The target was Protein LURP-one-related 7 from Arabidopsis thaliana. Its binding site combined strands, loops and helical residues, presenting hydrophobic side chains among numerous lysines and arginines. All structures described here were modeled, so every effect on binding is a prediction rather than a measurement.

Target sequence: MADSETPYHPDPEDLRRIPVDLFASKKLPGLSSGDLGFADSSEHLVFILRKSSSSLKSLLDSSGVPLFSISRLHNGVWELHKGDVEKRKDLVLTVKRTSKRFSKTESEVSFAGESSENLVIKGVPFQKSCTIYSQDSIVAQTSLMYKLRQIYVGRSKFRLTIFPGSIDHSLVVAMVAIFLQG

Starting nanobody (VHH) sequence: ELQLVESGGGLVQAGGSLTVSCAASGFTFDDYAMGWSRQAPGKERELVAGITSGGSTYYADTVKGRFTISRDNAKNTLYLQMNSLKPEDTAMYYCAADSLWFGELDFDYWGQGTQVTVSG

Predicted starting complex, target first:
Amino acid sequence: MADSETPYHPDPEDLRRIPVDLFASKKLPGLSSGDLGFADSSEHLVFILRKSSSSLKSLLDSSGVPLFSISRLHNGVWELHKGDVEKRKDLVLTVKRTSKRFSKTESEVSFAGESSENLVIKGVPFQKSCTIYSQDSIVAQTSLMYKLRQIYVGRSKFRLTIFPGSIDHSLVVAMVAIFLQG
Amino acid sequence: ELQLVESGGGLVQAGGSLTVSCAASGFTFDDYAMGWSRQAPGKERELVAGITSGGSTYYADTVKGRFTISRDNAKNTLYLQMNSLKPEDTAMYYCAADSLWFGELDFDYWGQGTQVTVSG
């Protein structure tokens, strides 16, 4: 149970798989106004980011079931909790900005519980630039639009590539959502 | 109802400085990504500077080092400090807002704009 969810113990079958792409967009079939959708290459929703209140957002599955709640504390630290937006239990991770130099930002992800190594996120939030590292390995990366020639994505969209590994894709999407807001 | 009202535009000589402001109302300002775009006659609108709800900034290469975007969340106000102005900076400057972090040219809300004219 616990070992398959740690970022440092990739499943051998995952190492043989190709990266998974998700496409973030505000305009997708089945998406409500005001939501941000993460879809596969066929535009089928996989995750939904929904604003619940000024400091709270929910990450939902494709059926609208809450997976995580995202909150920003007064000190600028972000918290990810499992389940609906009202739960204060089941803290999963925190994200804290560790460096900000002009347009470049670095943040550290700390998992709740024991023995998990921290992740580092680097990028330029306003440009939807984000790379998640586990030590020297890339866990996930967003793609810059003009360099990758993603014509269908448009200027309000970005591509998120999740490389094979043990980290749950919903956690990756949550971490990206947090970093790009900060 | 969400409103964005720009002010502070005007005529300024090349090499001069100017600050434009955007007063925002009708929404929780802290949660919005904000930006300044500009459009000169005969040209396409371009994003000049942006700032996320968390304070991370972006600048177009043409203004980097000369312009500074900032926000005062207590006053619901967005600023653009423009230094070392050039005739090429002449344009209508628009304040924009997006409830998510996607604020490039796909902002949800736009102001009416304030004219900046750089002579010399």

In the starting model, the binder's CDR3 loop placed Leu100, Trp101 and Phe102 against a surface that included target Leu36, Leu49, Phe158 and Leu180, while its Asp98 and Asp108 paired with target Lys26. CDR2 lay against target Pro125, Phe126 and the C terminus, and Asp31 of CDR1 formed salt bridges with target Lys51 and Arg72. This design was the first reference, the running best on which each trial was built and against which it was judged.

In trial 1, binder Thr52 was mutated to Arg, and predicted affinity decreased sharply. The threonine, in CDR2, had rested against target Pro125 and Phe126. With arginine the binder could not be placed reliably, so no new contacts could be assigned. A long, charged side chain probably did not fit where a compact one had been. Thr52 was retained.

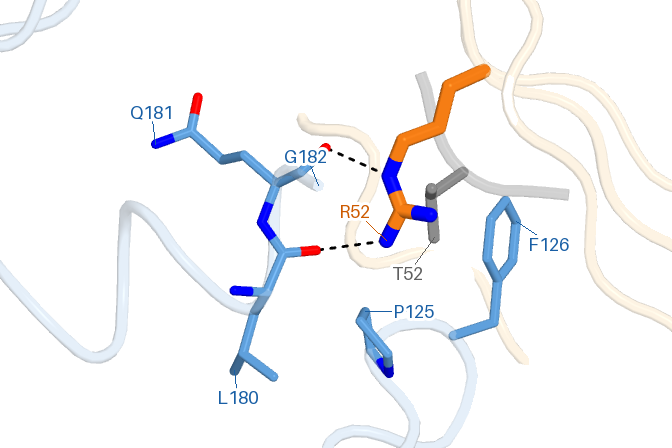
Thr52 to Arg, with the old side chain in gray, the new one in orange and target residues, including Pro125, Phe126 and Gln181, in blue. Here and below, any dashes link polar atoms that lie close in one sampled model; the text follows the consensus of the predictions, so the two can differ.

Trial 2 combined Ser99 to Gln with Glu104 to Trp in CDR3 and was slightly disfavored by the calculation. Neither original residue had engaged the target much. Gln99 only grazed it, but Trp104 spread over target Lys26, Leu36, Lys128 and Phe158. Meanwhile, binder Trp101 lost target Leu180, and framework Leu47 lost target Phe126. The new packing may have come at the expense of existing interactions, and the pair was discarded.

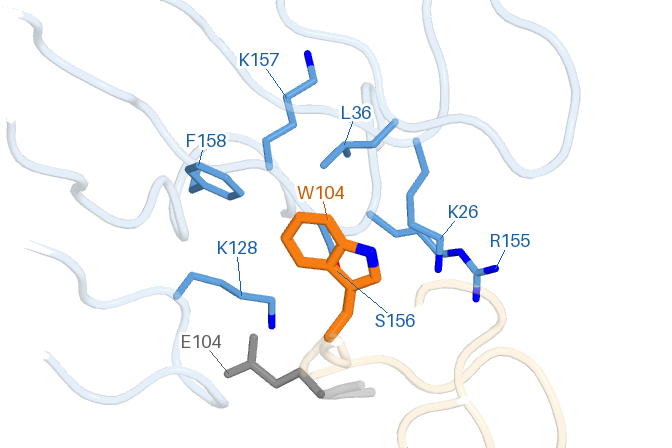
Glu104 to Trp, with target Lys26, Leu36, Lys128 and Phe158.

Trial 3 changed Leu100 to Trp in CDR3, which increased predicted affinity. Leucine had packed only against target Leu36. Tryptophan kept that contact, extended to target Lys26, Asp35, Leu49, Arg50, Lys51 and Lys57, and hydrogen-bonded to the backbone of Gly34. An indole ring can cover both leucines and the aliphatic stems of basic residues while donating a hydrogen bond, which plausibly suited this mixed surface. This design became the reference.

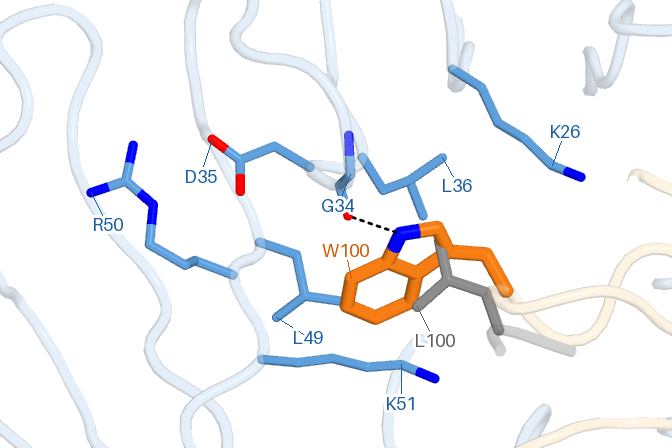
Leu100 to Trp, with target Gly34, Leu36, Leu49 and Lys51.

The CDR3 mutations of trial 4, Asp98 to Glu and Leu105 to Ser, left predicted affinity essentially unchanged. The binder shifted, and the longer acid formed a salt bridge with target Arg155 in place of Lys26. Binder position 105 made only glancing contact with either side chain. One ion pair had apparently been traded for another of similar value, and neither mutation was kept.

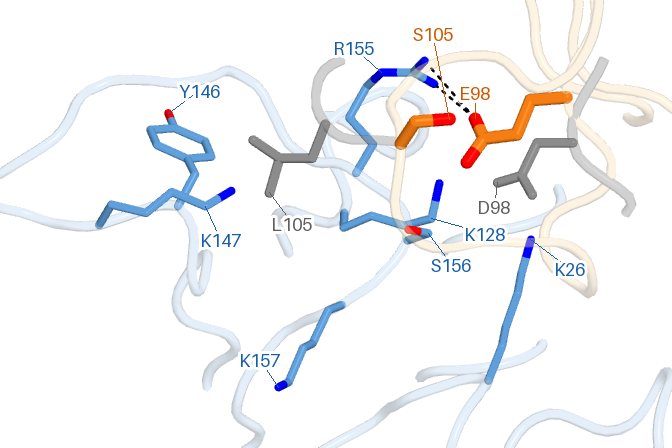
Asp98 to Glu and Leu105 to Ser, with target Lys26, Arg155 and Ser156.

Trial 5 paired Ser99 to Gln with Trp101 to Phe in CDR3, and the calculation showed no clear preference. Ser99 had bonded through its backbone to target Lys51, whereas glutamine packed against that lysine and bonded to the backbone of target Gly34. Phe101 preserved contact with target Leu36, Ala177, Leu180 and Gln181, exchanging Leu49 and Lys128 for Phe158. The smaller ring seemed able to occupy much the same hydrophobic patch. The reference stayed as it was.

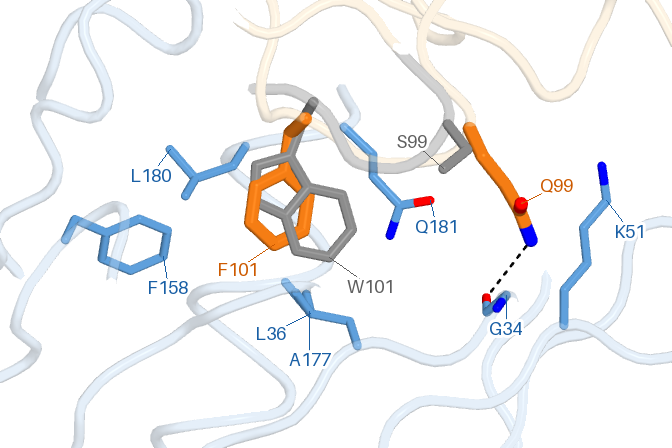
Trp101 to Phe and Ser99 to Gln, with target Gly34, Leu36, Lys51, Phe158 and Leu180.

Mutating Ser56 to Thr in CDR2, in trial 6, decreased predicted affinity. Threonine retained the hydrogen bond to the backbone of target Gly182 and added one to Arg97, but no longer lay against Pro125. The binder also moved, separating its Thr52 from target Pro125 and Phe126. Even one extra methyl group may have been hard to accommodate here, and serine was kept.

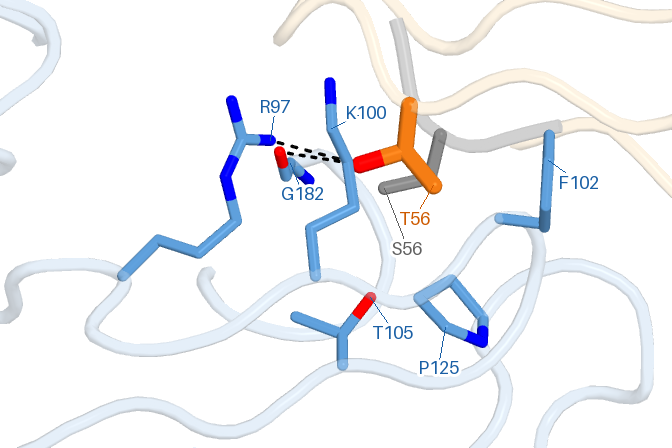
Ser56 to Thr, with target Arg97, Pro125 and Gly182.

Trial 7 introduced Trp101 to Phe together with Glu104 to Tyr, a CDR3 combination that the calculation favored. Phe101 made the same contacts as in trial 5, while Tyr104, like the glutamate before it, only brushed target Phe126. Binder Trp100 gained contact with target Gln181, and binder Phe102 with target Lys157. The contrast with trial 5 suggested a contribution from position 104, but its contacts offered no explanation, and neither mutation was tested alone. Both entered the reference.

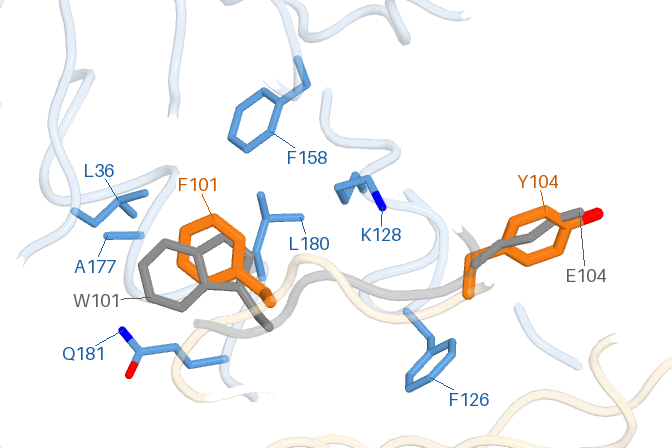
Trp101 to Phe and Glu104 to Tyr, with target Leu36, Phe126, Phe158 and Leu180.

In trial 8, Phe27 to Arg in CDR1 and Gly103 to Tyr in CDR3 together decreased predicted affinity. Position 27 had no persistent contact before or after. Glycine had only skimmed the target, whereas Tyr103 packed against target Gln127, Lys128, Leu144 and Arg155 and hydrogen-bonded to Tyr146. However, binder Tyr58 lost target Gln127, and binder Leu47 lost target Phe126. Replacing glycine may have strained CDR3, or removing Phe27 may have loosened CDR1. Both mutations were dropped.

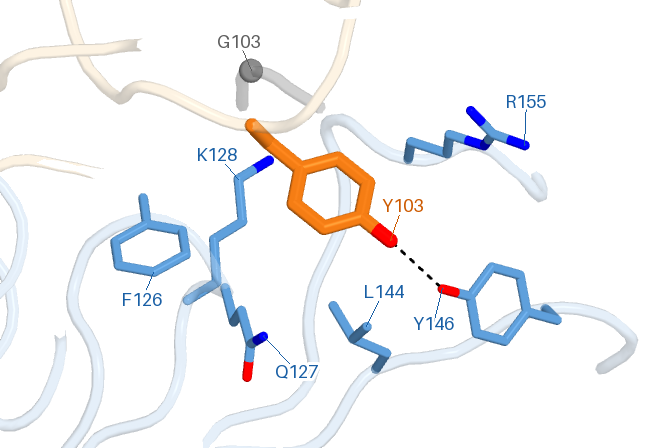
Gly103 to Tyr, with target Gln127, Lys128, Tyr146 and Arg155.

Trial 9, Phe101 to Ile in CDR3, was strongly disfavored. Isoleucine still reached target Leu36, Phe158 and Leu180 and added Lys128, but it lost Ala177 and Gln181. The binder shifted, and its Asp31 and Ser99 lost their backbone hydrogen bonds to target Lys51. Since tryptophan and phenylalanine had both been accommodated, this position appeared to need a broad aromatic ring, with hydrophobicity alone being insufficient. Phe101 remained.

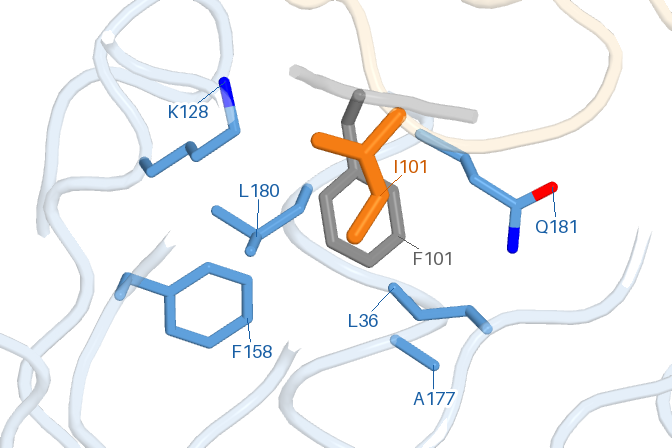
Phe101 to Ile, with target Leu36, Phe158, Ala177, Leu180 and Gln181.

With Ser99 to Glu and Phe102 to Gly in CDR3, trial 10 increased predicted affinity. Glu99 kept the backbone hydrogen bond to target Lys51. Binder Phe102 had packed broadly against residues including target Lys26, Leu36, Lys128 and Phe158, and glycine replaced all of this with a backbone hydrogen bond to Lys128. Packing therefore did not explain the gain. Glycine may have let the loop settle more comfortably, and glutamate may have complemented the basic surface, but their effects were not separated. The pair was carried into the reference.

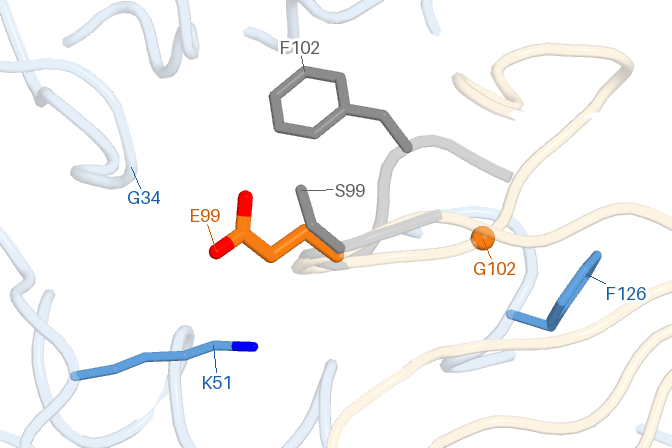
Phe102 to Gly and Ser99 to Glu, with the old binder laid onto the new pose beside target Gly34, Lys51 and Phe126.

Trial 11 mutated Tyr104 to Trp in CDR3, with no appreciable change in predicted affinity. The tyrosine had by then come to rest against target Tyr146, and tryptophan lay against target Arg155 instead. Hydrogen bonds appeared elsewhere, including one between binder Tyr58 and target Gln127, without a net benefit. The position seemed to accept either ring, and tyrosine was retained.

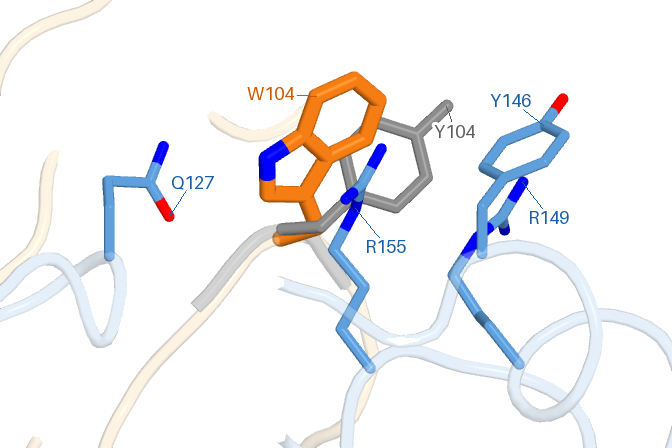
Tyr104 to Trp, with target Tyr146 and Arg155.

Trial 12 joined Trp100 to Tyr with Gly103 to Glu in CDR3 and produced a large decrease in predicted affinity. Tyr100 hydrogen-bonded to the backbones of target Gly34, Leu49 and Lys51, but gave up contact with Lys26, Arg50 and Gln181. Glu103 formed a salt bridge with target Lys157, while the main-chain hydrogen bond between Gly103 and target Phe126 disappeared. Either the reduced packing or the altered backbone could have been responsible, and the reference was kept.

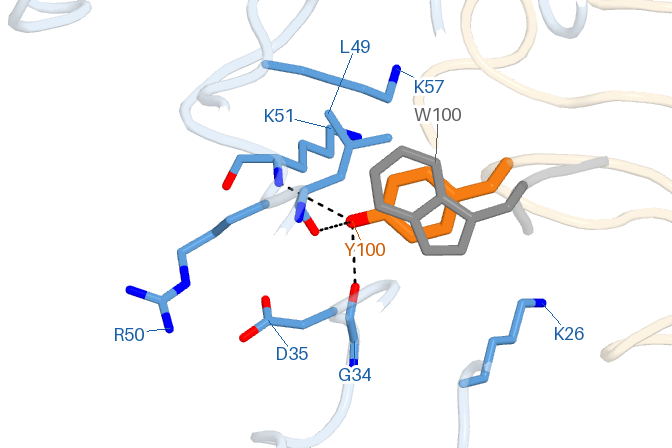
Trp100 to Tyr, with target Lys26, Gly34, Leu49 and Lys51.

In trial 13, Gly54 to His in CDR2 probably decreased predicted affinity. Glycine had made a main-chain hydrogen bond with target Gln181. Histidine instead bonded to the backbone of target Ser54 and packed against Arg72 and Trp78, while binder Asp31 lost its salt bridge to target Lys57. Making room for the ring may have disturbed the neighboring polar contacts. The mutation was not adopted.

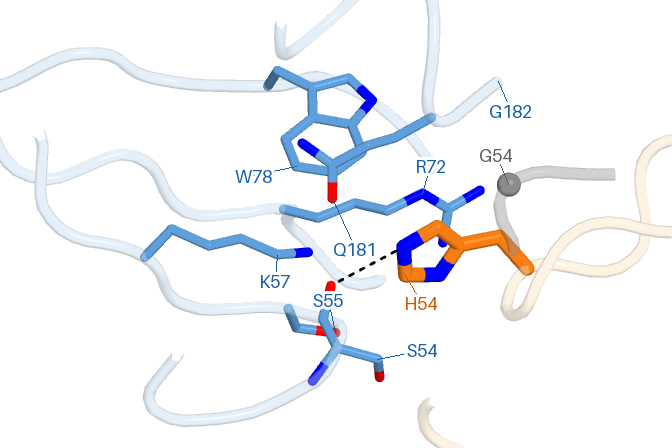
Gly54 to His, with target Ser54, Arg72, Trp78 and Gln181.

Trial 14 tested Glu99 to Gln with Trp100 to Tyr in CDR3, and predicted affinity stayed about level. Gln99 hydrogen-bonded to target Gly34 and Lys57 instead of Lys51. Tyr100, like tryptophan, covered target Leu36, Leu49 and Lys57 and bonded to the backbone of Gly34, adding a bond to that of Leu49. This tolerance of tyrosine pointed to Glu103 as the likelier cause of the loss in trial 12, although Gln99 might have compensated here. Neither mutation was carried forward.

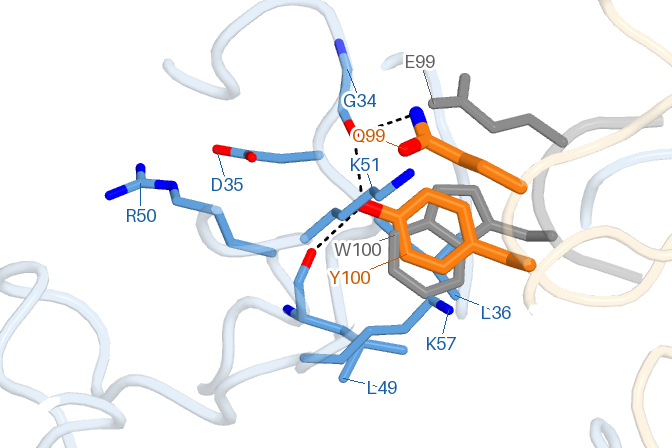
Trp100 to Tyr and Glu99 to Gln, with target Gly34, Leu36, Leu49 and Lys57.

The best design overall was that of trial 10, which carried Ser99 to Glu, Leu100 to Trp, Trp101 to Phe, Phe102 to Gly and Glu104 to Tyr. Its predicted affinity was far higher than that of the starting nanobody, and its interface was modeled with confidence.

Final sequence: ELQLVESGGGLVQAGGSLTVSCAASGFTFDDYAMGWSRQAPGKERELVAGITSGGSTYYADTVKGRFTISRDNAKNTLYLQMNSLKPEDTAMYYCAADEWFGGYLDFDYWGQGTQVTVSG

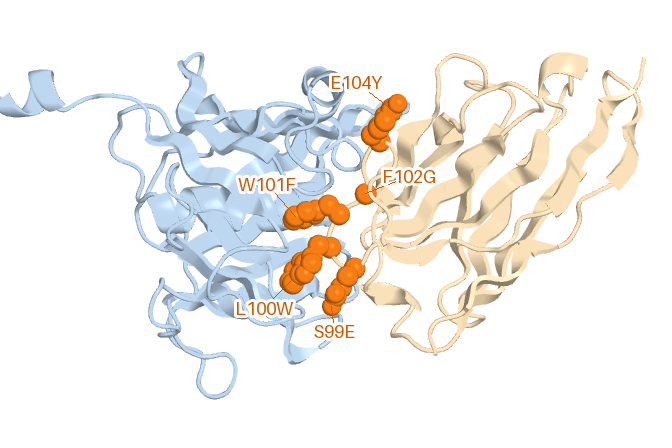
The final complex, with the target in pale blue, the binder in pale orange and the side chains that differ from the start as orange spheres.

For this target, the predictions favored a CDR3 anchored by two aromatic residues. Position 100 suited a large ring able to donate a hydrogen bond, lying over target Leu36 and Leu49, and position 101 suited an aromatic ring against target Leu36 and Leu180. In the preferred loop, glycines followed at 102 and 103 and bonded through their backbones to target Lys128 and Phe126, while position 104 accepted tyrosine or tryptophan. Binder Asp31, Asp98, Asp106 and Asp108 met the target's lysines, and binder Leu47, Thr52, Tyr58 and Phe107 gathered around target Phe126.

The calculations disfavored enlarging the compact CDR2 residues Thr52, Ser56 and probably Gly54, as well as placing isoleucine at 101. Both designs that replaced binder Gly103 were also disfavored, though each carried a second mutation. Added side-chain contacts generally brought no predicted gain when they displaced existing packing or backbone hydrogen bonds.